Student: A lone tryptophan sits among the arginines of this binding site. What protein is it part of?

Tutor: An L,D-TPase catalytic domain-containing protein from Pseudomonadota. Our binder is an 86-residue minibinder, and every structure and binding effect we discuss is computed, not measured.

Student: Here is the target: MIHIDLSKQILTLKQDHKIIKIYQVSTGSNGPGECNGSGCTPRGKHRIRLLIGAECPINTVFVERRPTGEIYNAQLAQDFPNRDWILTRIIWLTGLESGKNRGSNVDTLRRFIYIHGTPEIYPLGIPASHGCIRMHNQDLLDLFGQVQNGTEVNIEE

And the starting binder: QNDFAGYPLLEQLEIQLEIVETAVALLEYMLRLLEREAAAGASSGSEGLTPEQRQARMRAIRRALRTLRRMIRDLRRQIREVRAAQ

Predicted starting complex, target first:
């Protein structure tokens, strides 16, 4: 089970009610919220709908859940300084609470809310995304190897 | 319960299509990586595969792609039919 604390900007992996590991994250810059287009990170009960990017090299660049063929590096970052980097893996989330984070204009899945990699030079621990949960790539690889489709993800403020 | 409980039929089909299209794109990307390794004559590539293991994996990916591409055509047909009925 994954627990994301929006106030502390941490992600906790738990198994059998034991803390396995705590990771630093950065979430939506507009804070907690469920509405489409808000730039907020949705709260409540979720689960992993699809794990994307198994066996891809670290720093694989994704656009619209698809690898572009690019590998993130310093030159690419200089060429595209304002690009929203989605790197390495994508953990695509779905909401479990109808009317709160599932359905209509409050649908985590249809908002394309991910846990994903970000450049190592980007600071974590402060909300900076458009709603997704950013991790440094090595932490993301470590997490990705310990979860599966259907793993519970609870997001709380 | 199923992953689509509470979605209207059209939204269920659209979500399914997005998932299958994502899977196809990932498998096509992996196939291209394996093809590049094979063309380079690597005795072992990424993941440490032997040439025989690499070819077996490439064949498995191609089989999966045929199935998934058929699913995409069927989903697109169903979406067209549902939209035309509205």
């Amino acid at each position: 089970m994954i627990h994301i604390d929006l106030s502390k900007q941490i992600l906790t992996l738990k198994q059998d009610h034991k803390i396995i590991k705590i990771y630093q994250v950065s979430t939506g810059s507009n804070g907690p919220g469920e509405c489409n287009g808000s730039g907020c990170t949705p709260r409540g009960k979720h689960r992993i709908r699809l794990l994307i990017g198994a066996e891809c090299p670290i720093n694989t660049v994704f656009v619209e859940r698809r690898p572009t063929g690019e590998i993130y590096n310093a030159q690419l970052a200089q060429d595209f300084p304002n690009r929203d980097w989605i790197l390495t893996r994508i953990i695509w989330l779905t909401g479990l609470e109808s009317g709160k984070n599932r359905g209509s204009n409050v649908d985590t899945l249809r908002r394309f809310i991910y846990i994903h990699g970000t450049p190592e030079i980007y600071p974590l621990g402060i909300p900076a995304s458009h709603g997704c949960i950013r991790m440094h790539n090595q932490d993301l690889l470590d997490l990705f190897g310990q979860v599966q489709n259907g793993t519970e993800v609870n997001i709380e403020e | 319960q199923n992953d689509f409980a509470g979605y209207p039929l059209l939204e269920q089909l659209e979500i399914q299509l997005e998932i299958v299209e994502t899977a196809v794109a990932l498998l096509e990307y992996m196939l291209r990586l394996l093809e590049r390794e094979a063309a380079a004559g690597a005795s072992s590539g990424s993941e440490g595969l032997t040439p025989e293991q690499r070819q077996a994996r490439m064949r498995a990916i191609r089989r999966a792609l045929r199935t998934l591409r058929r699913m995409i055509r069927d989903l697109r047909r169903q979406i067209r039919e549902v939209r035309a009925a509205q």

How do they meet?

Tutor: The binder's first helix lies across that tryptophan, the target's Trp92, and neighbouring Ile52, while its N-terminal loop reaches the target's Arg47, Arg49 and Arg102. Each trial mutates the template, meaning the best design so far, and is judged against it.

Student: What happens when the first helix changes glutamate 18 to tyrosine and glutamate 21 to glutamine?

Tutor: The design is predicted to bind worse. The binder's Glu18 forms a salt bridge with the target's Arg65 and rests against Trp92, while Glu21 only grazes Arg66. The variant has no reliable placement, so its contacts are unknown. Removing acids near arginines may hurt, but this trial cannot separate the mutations.

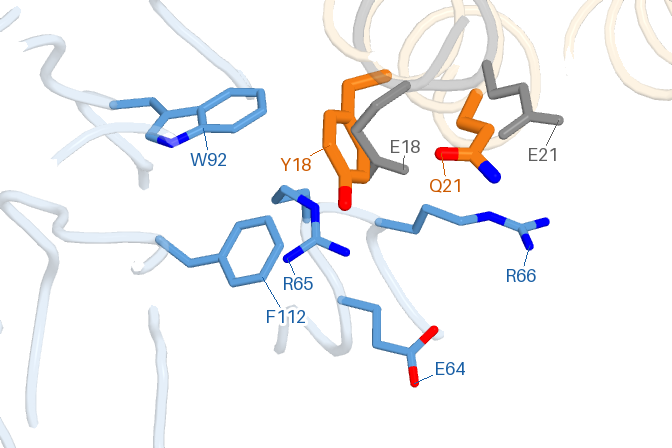
Glutamate 18 to tyrosine and glutamate 21 to glutamine near the target's Arg65, Arg66 and Trp92, with old side chains gray, new ones orange and target residues blue. Each close-up shows one of several predicted models, with close polar atoms joined by dashes; the discussion ignores those that don't recur across predictions.

Student: And arginine 57 to histidine, in the second helix?

Tutor: The modelled interface deteriorates, again leaving no trustworthy pose. The binder's Arg57 pairs with the target's Glu55, and histidine, shorter and mostly uncharged, probably cannot maintain that salt bridge.

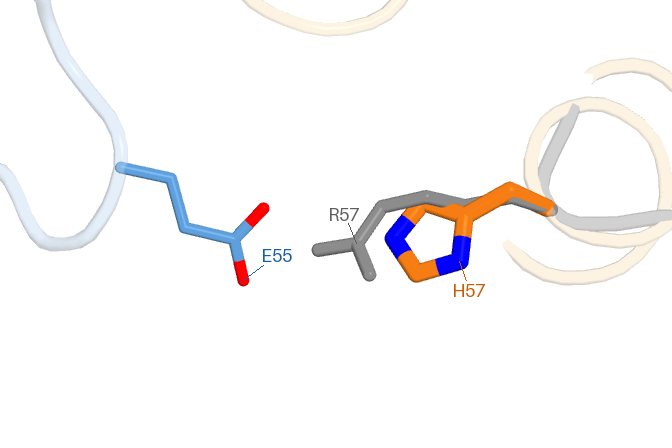
Arginine 57 to histidine, overlaid on the earlier design's pose beside the target's Glu55.

Student: What about leucine 26 to tyrosine, in the first helix?

Tutor: Predicted binding is about the same. Leucine sits against the target's Ile52, whereas tyrosine meets Gly53, Ala54 and Cys56 and hydrogen-bonds to the Ala54 backbone. The binder's Met30 and Leu33 gain contacts, but its Ala5 loses a backbone hydrogen bond to the target's Arg102. These exchanges may cancel out. Leucine stays.

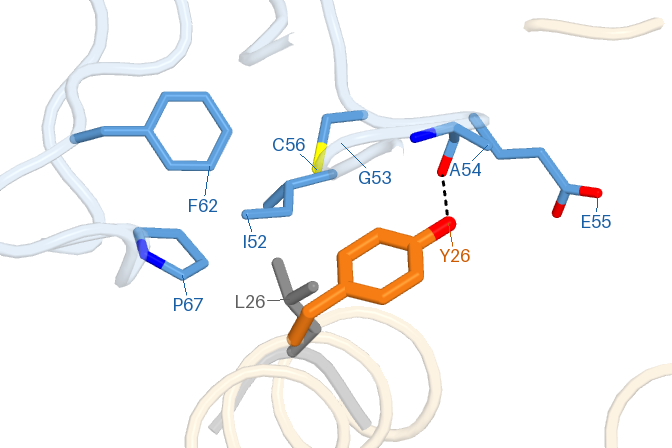
Leucine 26 to tyrosine beside the target's Ile52, Gly53, Ala54 and Cys56.

Student: Suppose we change glutamate 18 to phenylalanine on its own?

Tutor: This variant is predicted to bind worse and cannot be placed with confidence. Both designs with an aromatic ring here fare poorly, suggesting that the salt bridge to the target's Arg65 matters more than any stacking on Trp92. The rings may also be too bulky.

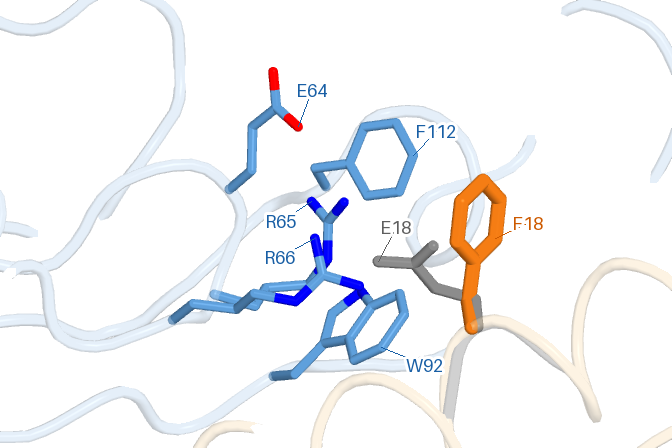
Glutamate 18 to phenylalanine near the target's Arg65, Arg66 and Trp92.

Student: Further along that helix, how does leucine 33 to arginine fare?

Tutor: The modelled interface improves. Leucine hardly reaches the target's Pro57, while the longer arginine lies against it. That reach, and perhaps a positive charge near the target's Glu55, may explain the gain, although the binder's Ala5 loses its hydrogen bond to Arg102. Arg33 joins the template.

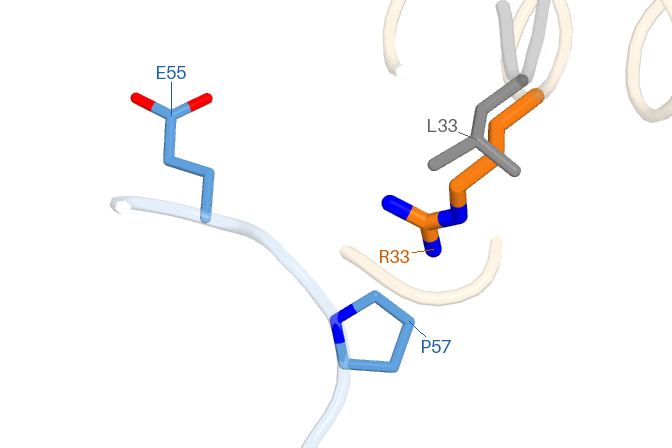
Leucine 33 to arginine beside the target's Glu55 and Pro57.

Student: What comes of phenylalanine 4 to aspartate, in the N-terminal loop, together with glutamate 21 to glycine?

Tutor: The design is predicted to bind far better, and both mutations are kept. The binder's Phe4 leans on the target's Arg49, and aspartate forms a salt bridge with it instead, while neighbouring Asp3 loses its own. Glycine gives up the bridge that Glu21 makes to Arg66 in this template, and the binder's Tyr7 gains contact with the target's Leu109. An acid plausibly suits this arginine-rich patch, but neither mutation can be credited alone.

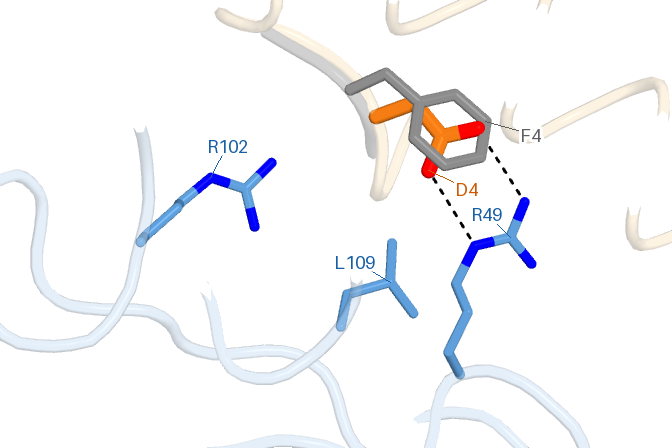
Phenylalanine 4 to aspartate near the target's Arg49, Arg102 and Leu109.

Student: And threonine 22 to isoleucine, midway along the first helix?

Tutor: Here the modelled interface improves. Threonine touches the target's Ile52, while isoleucine also nestles against Leu50, Arg65 and Trp92. Replacing a hydroxyl with more hydrocarbon probably fills this greasy patch better. Elsewhere, the binder's Asp3 regains its bridge to Arg49, and its Ile15 slips off Arg110. Ile22 is carried forward.

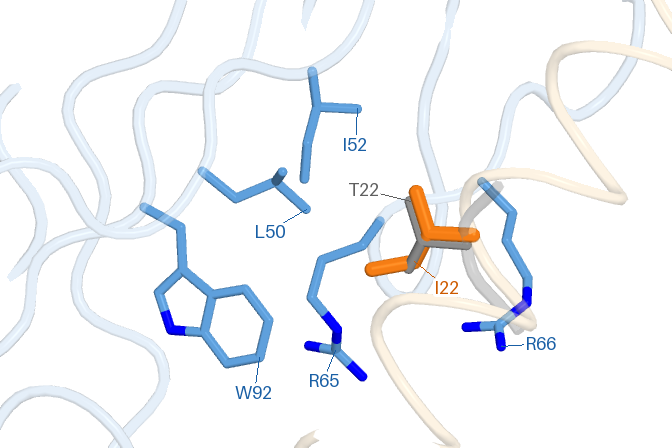
Threonine 22 to isoleucine among the target's Leu50, Ile52, Arg65 and Trp92.

Student: Back in the loop, what does alanine 5 to glutamate do?

Tutor: It makes no real difference to predicted binding. Both residues hydrogen-bond to the target's Arg102 through the backbone, which needs no particular side chain, and the new acid finds no partner. Alanine remains.

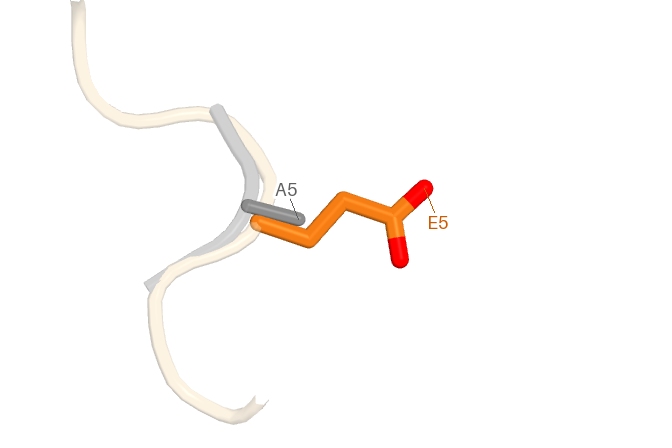
Alanine 5 to glutamate, with no target residue close enough to draw.

Student: How about aspartate 3 to serine?

Tutor: The modelled interface holds steady. Serine keeps the backbone hydrogen bond to the target's Arg102 but drops the salt bridges to Arg47 and Arg49. Perhaps the binder's Asp4 supplies enough charge there. The template keeps Asp3.

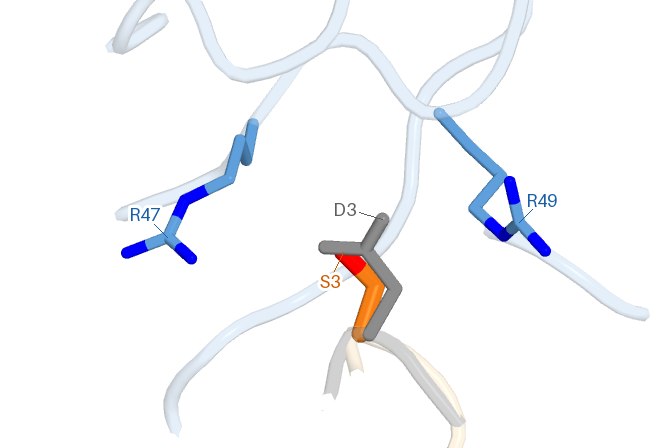
Aspartate 3 to serine beside the target's Arg47 and Arg49.

Student: What if we combine alanine 5 to aspartate with isoleucine 22 to tyrosine?

Tutor: That pair is predicted to bind far worse. The binder's Asp5 loses the backbone bond to Arg102. Tyrosine hydrogen-bonds to the target's Arg65 and touches Arg66 and Trp92, but abandons Leu50 and Ile52. The binder's Leu26 also leaves Ile52, and its Asp3 and Glu18 lose bridges to Arg49 and Arg66, respectively. An oversized ring may disturb the fit, though aspartate could share the blame. Neither is kept.

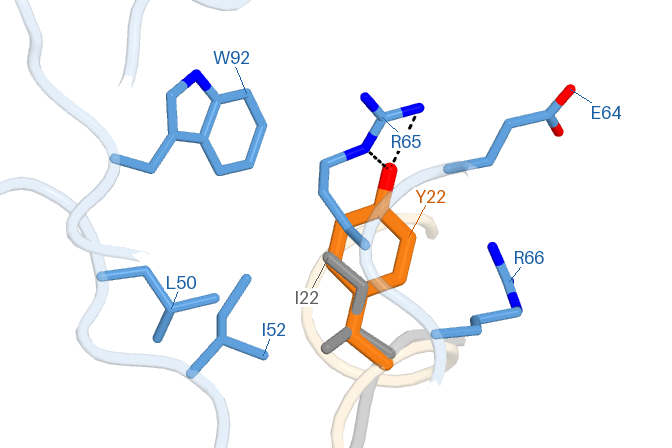
Isoleucine 22 to tyrosine among the target's Leu50, Ile52, Arg65, Arg66 and Trp92.

Student: And isoleucine 19 to leucine, in the first helix?

Tutor: Predicted binding is essentially unchanged. Leucine keeps isoleucine's contact with the target's Leu50 and adds Trp92, while the binder's Ile15 and Met30 pick up Arg110 and Glu55. Either hydrophobic shape seems to fit, and Ile19 stays.

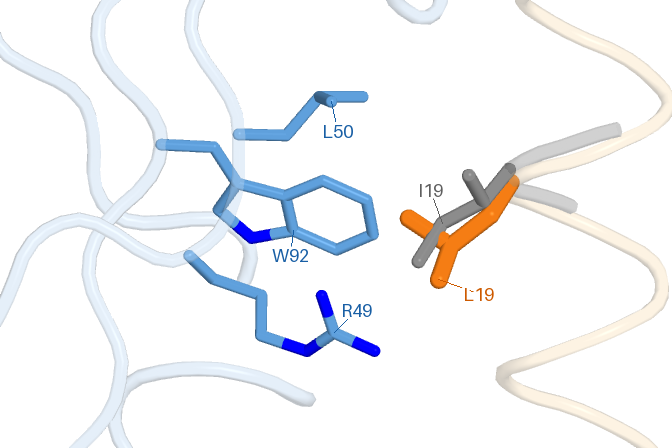
Isoleucine 19 to leucine near the target's Arg49, Leu50 and Trp92.

Student: What does methionine 30 to arginine bring?

Tutor: The modelled interface is no better or worse. Methionine only brushes the target's Glu55, whereas arginine lies against it and forms a salt bridge. However, the binder's Arg33 leaves Pro57, and its Arg57 already pairs with Glu55, so the added charge may be redundant. Met30 is retained.

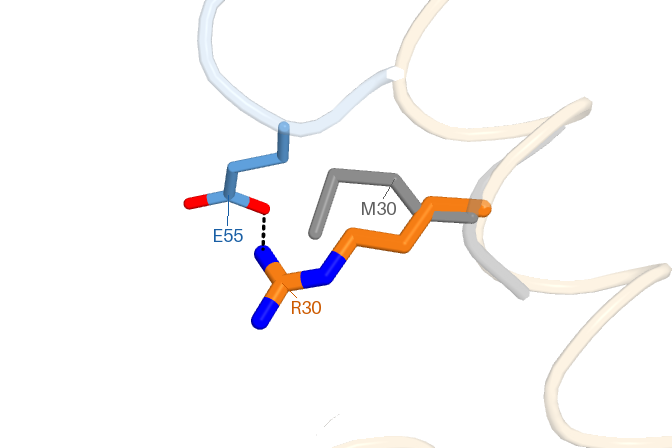
Methionine 30 to arginine beside the target's Glu55.

Student: How do glutamate 11 to glutamine and glycine 21 to aspartate fare together?

Tutor: They leave predicted binding about level, and neither is adopted. Glutamine still rests on the target's Arg110 but loses the salt bridge. Aspartate bridges to Arg66, which glycine scarcely touches, and the binder's Ile22 loses contact with Trp92.

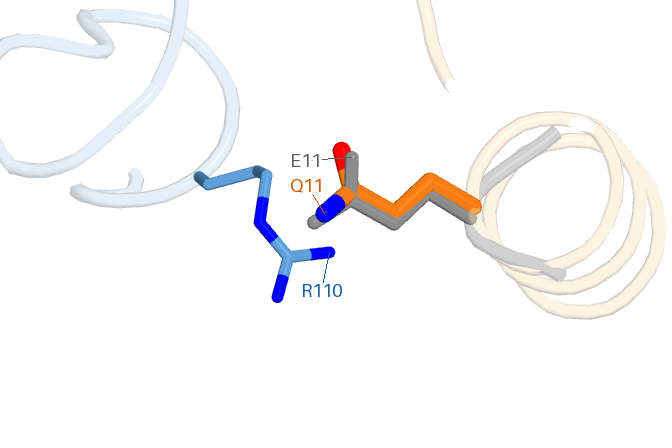
Glutamate 11 to glutamine beside the target's Arg110.

Student: And glycine 21 to aspartate alone?

Tutor: The modelled interface neither improves nor deteriorates. The bridge to the target's Arg66 forms again, while the binder's Asp3 loses its bridge to Arg49. Comparing these two trials suggests that the charge at position 11 is dispensable, possibly because the binder's Glu14 also pairs with Arg110. Gly21 stays.

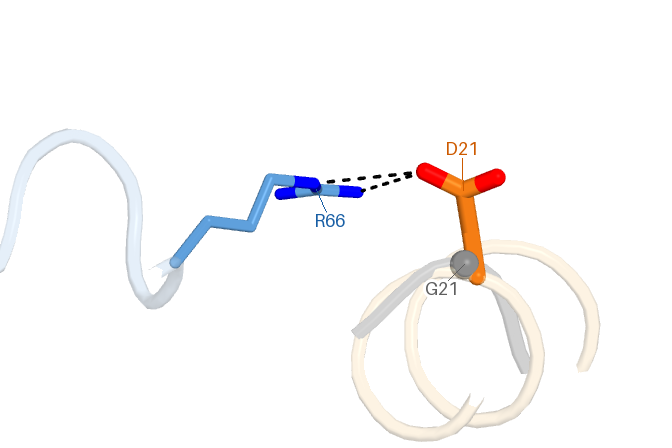
Glycine 21 to aspartate beside the target's Arg66.

Student: What about asparagine 2 to aspartate, near the N-terminus?

Tutor: There is no appreciable change in predicted binding. Both side chains only skim the target's Arg47, presumably too loosely for the charge to help, so Asn2 remains.

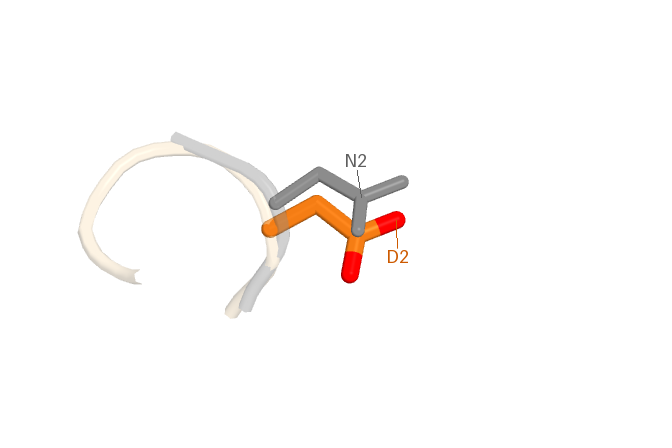
Asparagine 2 to aspartate, with no target residue near enough to show.

Student: Which design comes out best?

Tutor: The template carrying Asp4, Gly21, Ile22 and Arg33. It is predicted to bind far better than the start, with a confidently modelled interface: QNDDAGYPLLEQLEIQLEIVGIAVALLEYMLRRLEREAAAGASSGSEGLTPEQRQARMRAIRRALRTLRRMIRDLRRQIREVRAAQ

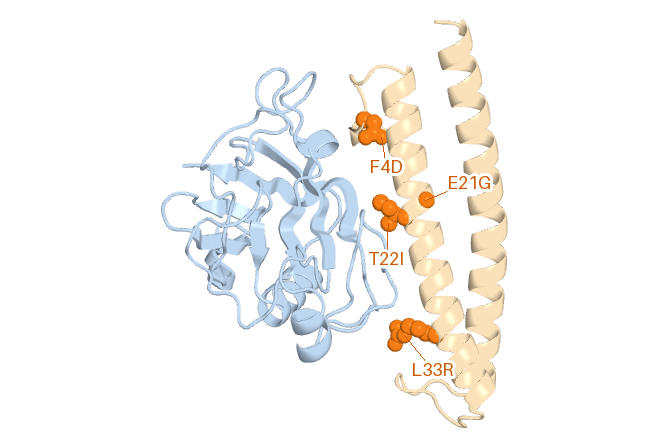
The whole final complex, with the target pale blue, the binder pale orange and side chains that differ from the start as orange spheres.

Student: So what does this target want from a binder?

Tutor: The predictions favor a hydrophobic centre flanked by complementary charges. Binder positions 19, 22 and 26 cover the target's Leu50, Ile52 and Trp92, with isoleucine preferred at 22 and some latitude at the other two.

Acids face the target's arginines: Glu18 meets Arg65 and Arg66, Asp3 and Asp4 meet the Arg47 and Arg49 patch, and Glu11 and Glu14 meet Arg110. At the other end, the predictions favor arginine at binder position 57, pairing with the target's Glu55, and at 33, lying against Pro57 and hydrogen-bonding to the Glu55 backbone.

They argue against aromatic rings at 18, histidine at 57 and, less certainly, tyrosine at 22 or aspartate at 5. Nor is every salt bridge worth adding: those from positions 21 and 30 bring no predicted gain.